# Side-chain replacements in a minibinder against a TonB C-terminal domain-containing protein

The target is a TonB C-terminal domain-containing protein from *Opitutus* sp. ER46.

Target sequence: MQFVAQFGRKQNVPDEVELGRRRAELKRERGDAPATVVYRTEPTYPIDLRRVGGAGEATVNVSVDASGRPTAVRCVAASHPLMARAAEAAVLEWRFAPALRAGVPVASELVVPLMFSDPEAIVGR

Starting minibinder: SSELFRVLKAILSAMPNVDPKNVENAVKAVRMIRDIAKAAAKGDKAEAKENAEKLRSFVKKNFPDVEPEFIDEKIDEAVEYIDQ

Computed backbone of the complex, before any changes:
Amino acid sequence: MQFVAQFGRKQNVPDEVELGRRRAELKRERGDAPATVVYRTEPTYPIDLRRVGGAGEATVNVSVDASGRPTAVRCVAASHPLMARAAEAAVLEWRFAPALRAGVPVASELVVPLMFSDPEAIVGR
Amino acid sequence: SSELFRVLKAILSAMPNVDPKNVENAVKAVRMIRDIAKAAAKGDKAEAKENAEKLRSFVKKNFPDVEPEFIDEKIDEAVEYIDQ
């Protein structure tokens, strides 16, 4: 991964930005908004799984307080327990915009998915 | 390919933040995305495309806030990269 940081961290917005922007504008007019990710990191592919490799996934439930900080993380599904741990570690580093209710920041929960790509399989492309 | 992975991540990132009561659908969607990546890595183009079509239908049925045109475009891109 060479860009990013830098790398793929460049969490680029999809080409449907305009449609997503219009939906967000309508919800903000009511003063309601869900919590959203504003800074994310990629999970570390578990070293002990690199011998077998392959794509994997994890889904994490995260509690976000009214200031946008993760207060609890719990992986609810993963391809492997080691991926669950890596996903939880990554999400603890993320930062969020808090949910809004009638314009007021509130604590909330959201579910965030993560995908794991085997570094060795990527290099060979 | 890295292009396929970028498209799959775009689908993942464009799905709305999921209400915790819909966790099952979120898990199923990301597993379908994983299955596309696994099949493509094995070179099984038919399986990868079949899994991509399953994801298209699943998102349209279970995530109505995702624009149908968006998911159609991204799945079509994924299928194109699978054939490369």

All structures and effects on binding described here are a model's predictions, not measurements.

## The first two helices

Carrying S1N and L12F, the binder is probably much weaker than the reference, meaning the best design so far, here the starting one. Binder Ser1, at the N-terminus, only grazes target Arg125, whereas Leu12 in helix 1 lies against target Pro113, Leu114 and Met115. The variant has no reliable bound structure. A bulkier ring on this hydrophobic strand may be unfavorable, but the two replacements cannot be separated.

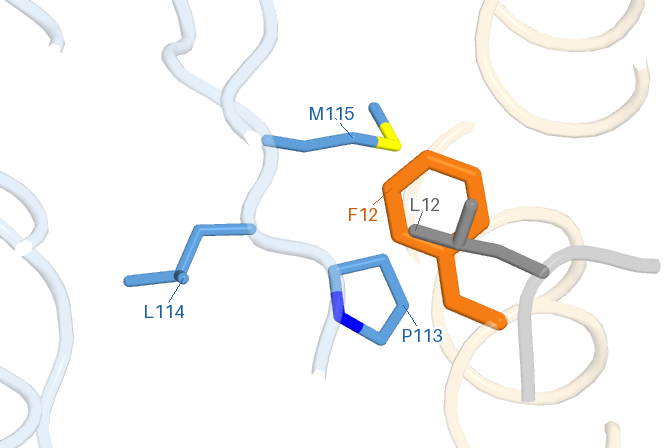
L12F beside target Pro113, Leu114 and Met115, with the old side chain in gray, the new one in orange and target residues in blue. Dashes in these pictures mark polar contacts in a single prediction; the description keeps to bonds found in a majority of the models.

The next variant, V27W, is a large predicted regression from the reference. Binder Val27, in helix 2, rests on target Thr59 and Ala77, and with tryptophan there the model cannot place the binder with confidence. Since this is the only replacement, it suggests that the site has room for a compact side chain but not an indole.

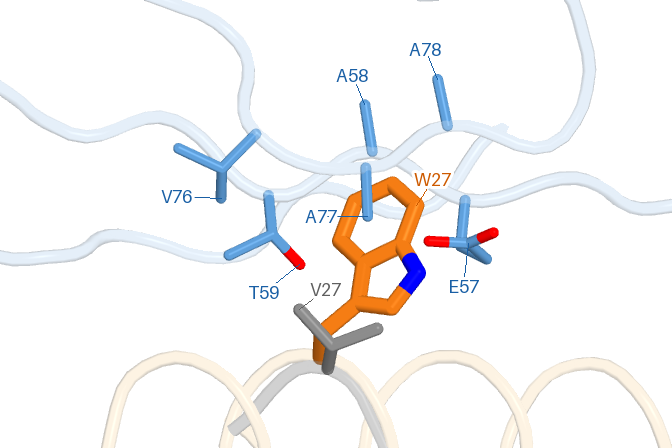
V27W, laid onto the earlier design's pose, near target Glu57, Thr59, Val76 and Ala77.

The main expected effect of R34Y is a greatly weakened interaction with the target. Binder Arg34, further along helix 2, lies over target Gly56 and Glu57 and forms a salt bridge with the glutamate. Tyrosine is large but uncharged, and no dependable complex emerges. The arginine's charge and flexible reach probably both matter.

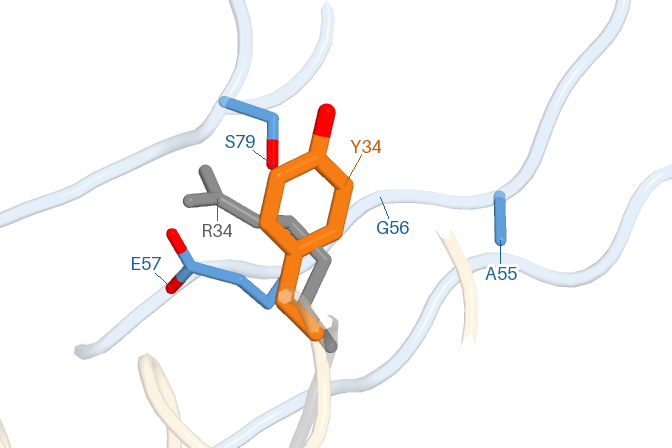
R34Y with target Ala55, Gly56, Glu57 and Ser79.

Compared with the reference, the F5I variant ranks higher for predicted binding. In helix 1, binder Phe5 only brushes target Met115, Ser117 and Ile122, while Ile5 settles against Met115. Elsewhere, binder Arg34 gains a hydrogen bond to target Ser79. The smaller, branched side chain seems to fit the methionine better than the flat ring does. This variant becomes the reference.

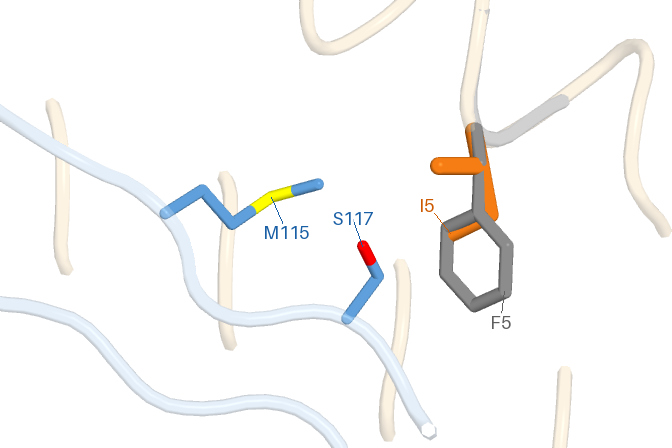
F5I beside target Met115 and Ser117, with the old binder laid onto the new pose.

## The contacts around target Glu57 and Met115

With R31L and R34V, the binder is likely to be far weaker than the reference. Both helix 2 arginines form salt bridges with target Glu57, and binder Arg34 also reaches target Ala55, Gly56 and Ser79. Leucine and valine offer neither charge nor side-chain hydrogen bonds, and the variant's position on the target is uncertain. The result agrees with R34Y but does not show how much Arg31 contributes.

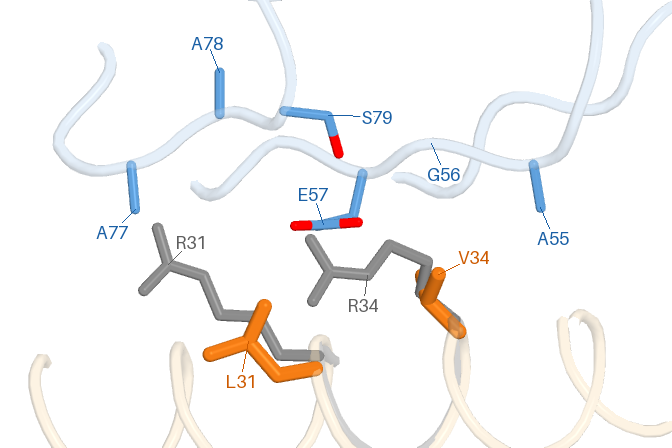
R31L and R34V near target Ala55, Gly56, Glu57 and Ser79.

The pair K9A and L12E also represents a steep predicted decline. In helix 1, binder Lys9 forms a salt bridge with target Glu42, lies against Met115 and hydrogen-bonds to Ser117. Alanine is too short and nonpolar to do the same, and glutamate puts a charge where binder Leu12 covers target Pro113, Leu114 and Met115. No trustworthy pose is found, and either replacement could be responsible.

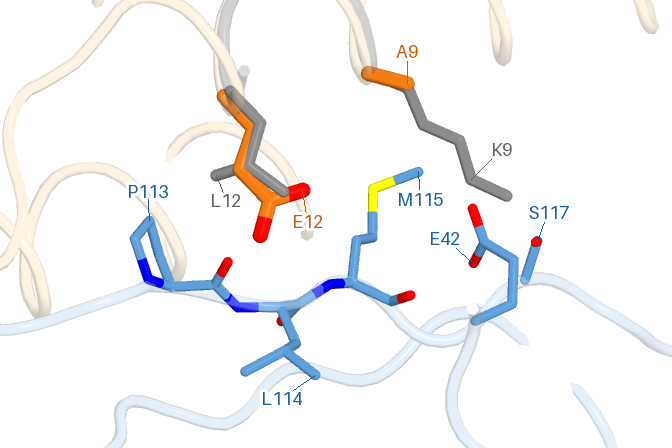
K9A and L12E, laid onto the earlier design's pose, near target Glu42, Pro113, Leu114, Met115 and Ser117.

Together, R31K and R34I are expected to weaken the interaction considerably. Binder Lys31 keeps a positive charge but hardly reaches target Glu57. Binder Ile34 lies against target Ala55, Gly56, Glu57 and Met115, yet both salt bridges and the hydrogen bond to Ser79 are gone.

Elsewhere, binder Ser13 gains a hydrogen bond to target Arg40, while binder Lys9, Asn17 and Lys38 lose contacts with target Met115, Ala35 and Ala55, respectively. Nonpolar packing appears to be a poor substitute for the arginines' polar interactions.

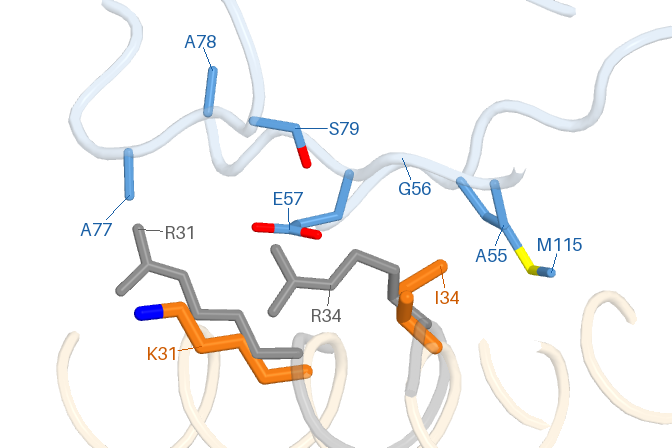
R31K and R34I with target Ala55, Gly56, Glu57, Ser79 and Met115.

Set against the reference, the variant with K9M and L12M ranks far lower for predicted binding. Methionine has much of the length of binder Lys9 but no charge to pair with target Glu42. At position 12 it keeps a hydrophobic group for the target's Pro113 to Met115 stretch but lacks leucine's branched shape. The model finds no convincing complex, so hydrophobicity at both positions does not seem sufficient.

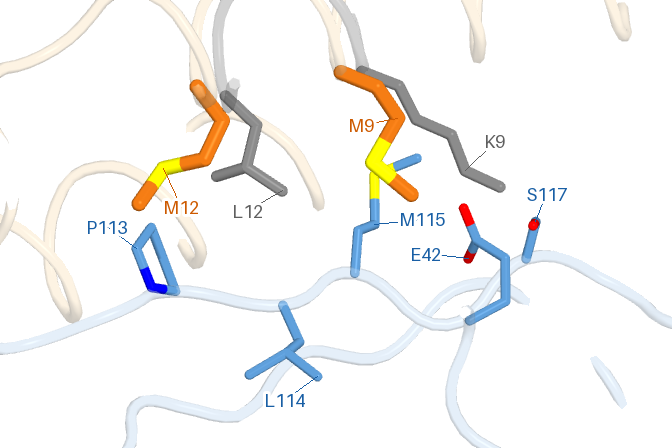
K9M and L12M, laid onto the earlier design's pose, near target Glu42, Pro113, Leu114, Met115 and Ser117.

## The connecting loop and the neighboring helices

A binder carrying P20H and K60Y is probably weaker than the reference. Binder Pro20, in the loop between helices 1 and 2, rests on target Glu109, whereas His20 makes no lasting contact. In helix 3, lysine and tyrosine at position 60 both just skim target Val17. The proline is therefore the likelier cause, perhaps because its ring both touches the target and restrains the loop.

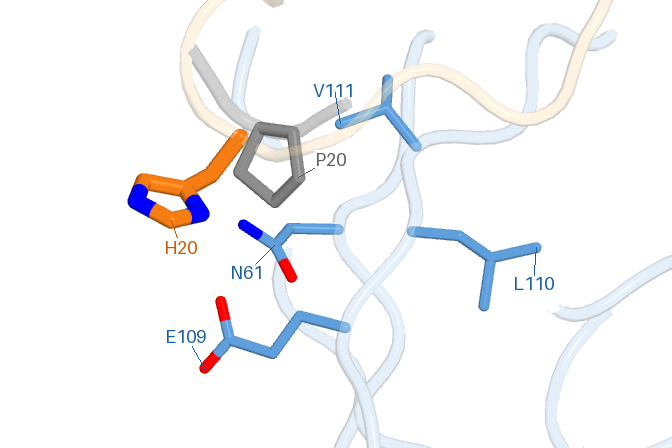
P20H near target Asn61, Glu109, Leu110 and Val111.

Combining L12F with A37L gives a large computed regression. Binder Leu12 sits on target Pro113, Leu114 and Met115, and binder Ala37, in helix 2, is in marginal contact with target Ala55. Both replacements add bulk, which may disturb how the helices sit on the target. Without a reliable bound structure, neither can be singled out.

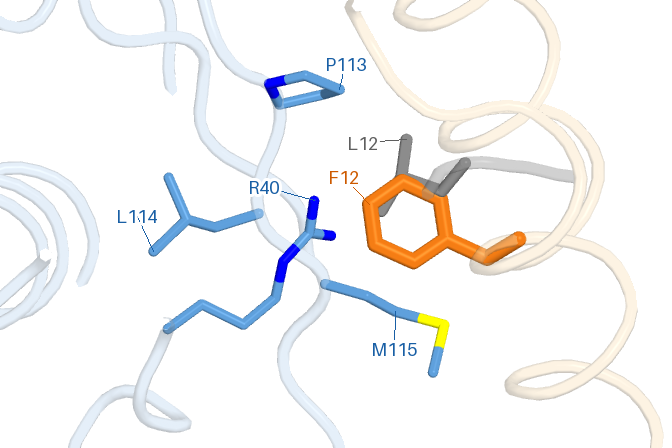
L12F with target Arg40, Pro113, Leu114 and Met115.

The predicted consequence of I5T and N17D is a weaker interaction. Binder Thr5, smaller and more polar than isoleucine, only grazes target Met115 and Ser117. In the loop, binder Asn17 hydrogen-bonds to the backbone of target Ala35, while Asp17 instead pairs its own backbone with that of target Val111. Looser packing on Met115 would be consistent with the F5I result, although the added negative charge may also contribute.

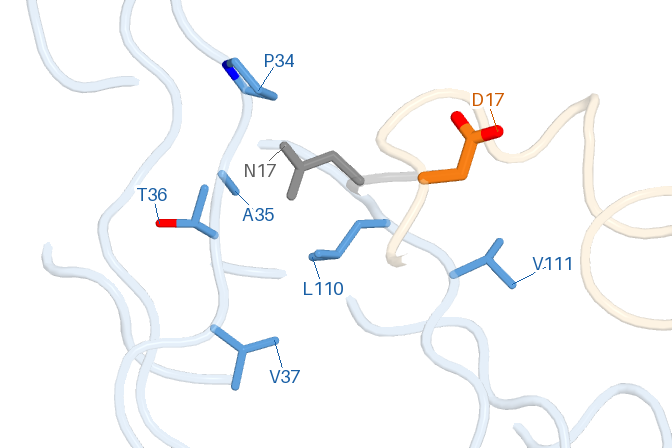
N17D near target Ala35, Thr36, Val37, Leu110 and Val111.

Relative to the reference, the variant with S2L and V30A ranks higher for modelled binding. Binder Ser2, at the start of helix 1, has no stable contact, whereas Leu2 meets target Ile122. In helix 2, binder Val30 touches target Glu57 and Pro113, and Ala30 keeps only Glu57. Binder Asn17 also trades its hydrogen bond to target Ala35 for a backbone pairing with Val111.

The gain could come from the new hydrophobic contact or from a smaller residue letting helix 2 sit more comfortably. Both replacements are carried into the new reference.

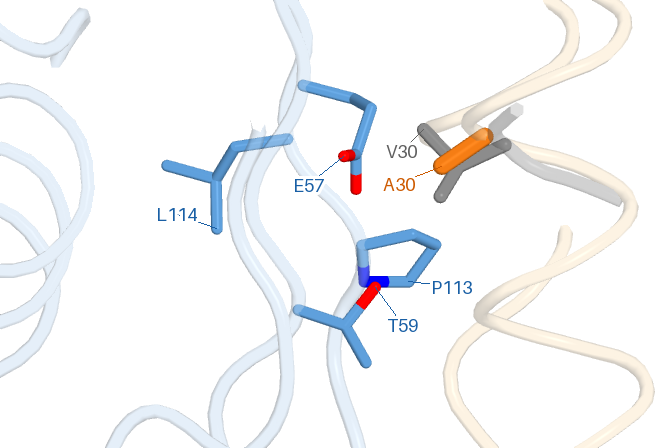
V30A with target Glu57, Thr59, Pro113 and Leu114.

With P16Q and V18I in the loop, the binder is probably stronger than the reference. Binder Pro16 touches target Val112, whereas Gln16 lies against Val37 and hydrogen-bonds to Arg40, which proline's side chain cannot do. Binder Val18 contacts target Pro34 and Leu110, while Ile18 packs against Val111 and Pro113 and takes over from binder Asn17 the backbone pairing with Val111.

Binder Asn17 now meets target Thr36, and binder Pro20 gains contacts with target Glu109 and Leu110. The whole loop appears to sit better along the target strand, so the credit belongs to the pair. This variant becomes the reference.

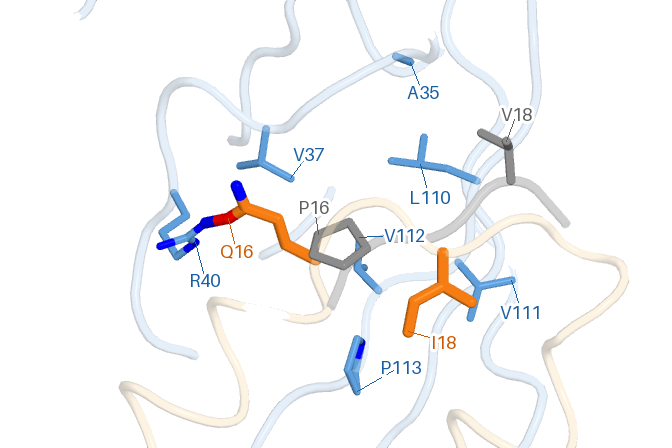
P16Q and V18I with target Val37, Arg40, Leu110, Val111, Val112 and Pro113.

## Helix 1 and its junction with the loop

The variant with E3R and M15I marks a large predicted step down from the reference. Both positions are in helix 1, where binder Glu3 makes no consistent target contact and Met15 only brushes target Val111 and Pro113. The variant nonetheless has no dependable pose, which these contacts do not explain. The charge reversal, or a β-branched residue near the helix end, might disturb the binder itself.

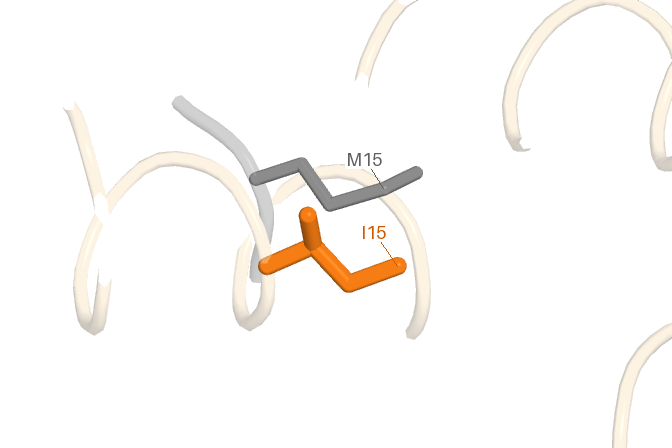
M15I, with no target residue close enough to be drawn.

Introducing L12F with I33L is expected to weaken the interaction, though not severely. Binder Phe12 contacts target Pro113, Leu114 and Met115 just as leucine does, so the ring can be accommodated in this background. In helix 2, binder Ile33 touches target Met115, but Leu33 does not hold that contact. Binder Asn17 gains a hydrogen bond to the backbone of target Val37 and a contact with Leu110, without offsetting the loss. The cost may lie at position 33, in a poorer fit of the ring, or in both.

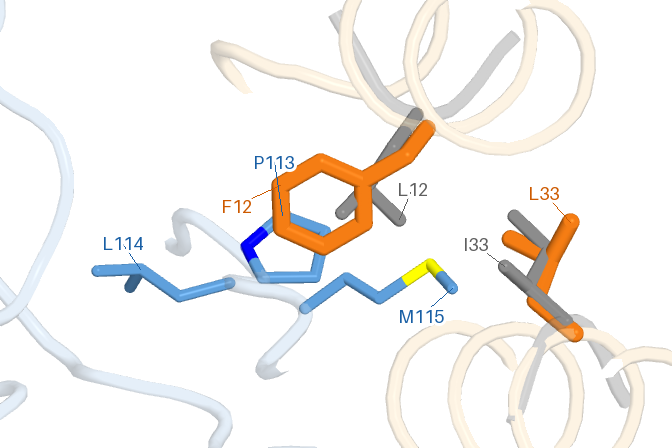
L12F and I33L with target Pro113, Leu114 and Met115.

Against the reference, the variant with K9H and Q16W ranks much lower for computed binding. Binder His9 touches target Met115 but gives up the lysine's salt bridge with Glu42. Binder Trp16 spreads over target Val37, Arg40, Trp94, Val112 and Pro113 and hydrogen-bonds to the Pro113 backbone, but loses the glutamine's hydrogen bond to Arg40. The broader contact apparently does not compensate for the lost polar interactions, though the share of each replacement is unknown.

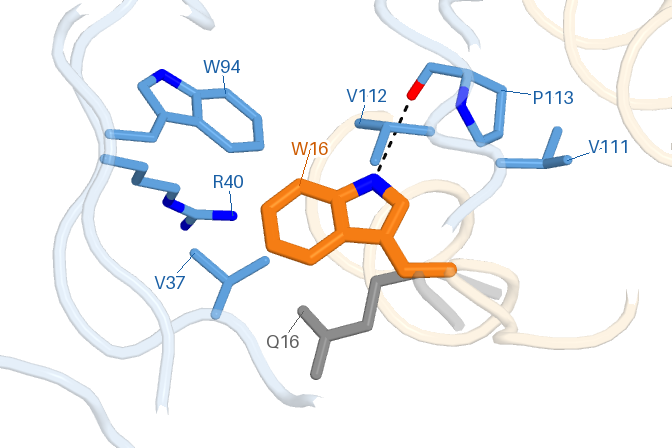
Q16W near target Val37, Arg40, Trp94, Val112 and Pro113, with the old binder laid onto the new pose.

## The interface as a whole

The best design carries S2L, F5I, P16Q, V18I and V30A. Its predicted binding is far better than that of the starting design, and its interface is modelled with confidence.

Final sequence: SLELIRVLKAILSAMQNIDPKNVENAVKAARMIRDIAKAAAKGDKAEAKENAEKLRSFVKKNFPDVEPEFIDEKIDEAVEYIDQ

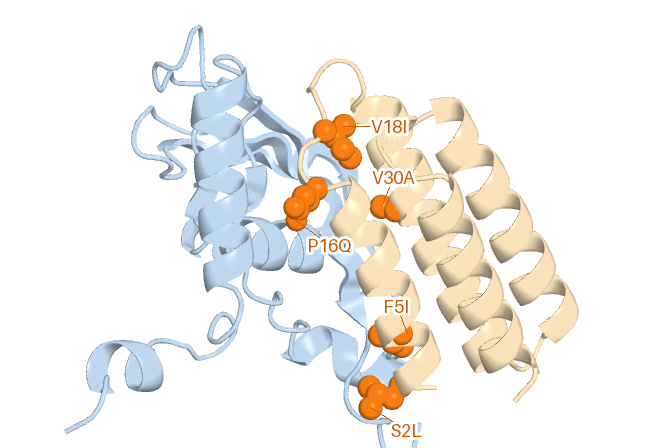
The final complex, with the target in pale blue, the binder in pale orange and side chains that differ from the start as orange spheres.

The predictions favor aliphatic side chains along the target strand from Val111 to Met115. Binder Ile5, Leu8, Leu12 and Ile33 gather around target Met115, and binder Ile18 packs on target Val111 and Pro113 while pairing with the strand's backbone. Binder Pro20 covers target Glu109 to Val111. In helix 2, compact residues are favored, with binder Val27 on target Thr59 and Ala77, and binder Ala30 on target Glu57.

Around this core, the predictions favor specific polar partners: binder Arg34 and Arg31 for target Glu57, binder Lys9 for target Glu42, and binder Gln16 and Ser13 for target Arg40. Single replacements support isoleucine at 5, valine at 27 and arginine at 34, while the other preferences rest on paired replacements or modelled contacts.

The changes to avoid are a large aromatic residue at position 27 and the loss of Arg34. Every variant that replaces Lys9, Leu12 or Arg31 is also predicted to bind less well, so these residues are best kept. On this target, the predictions favor close fit and preserved salt bridges over added hydrophobic bulk.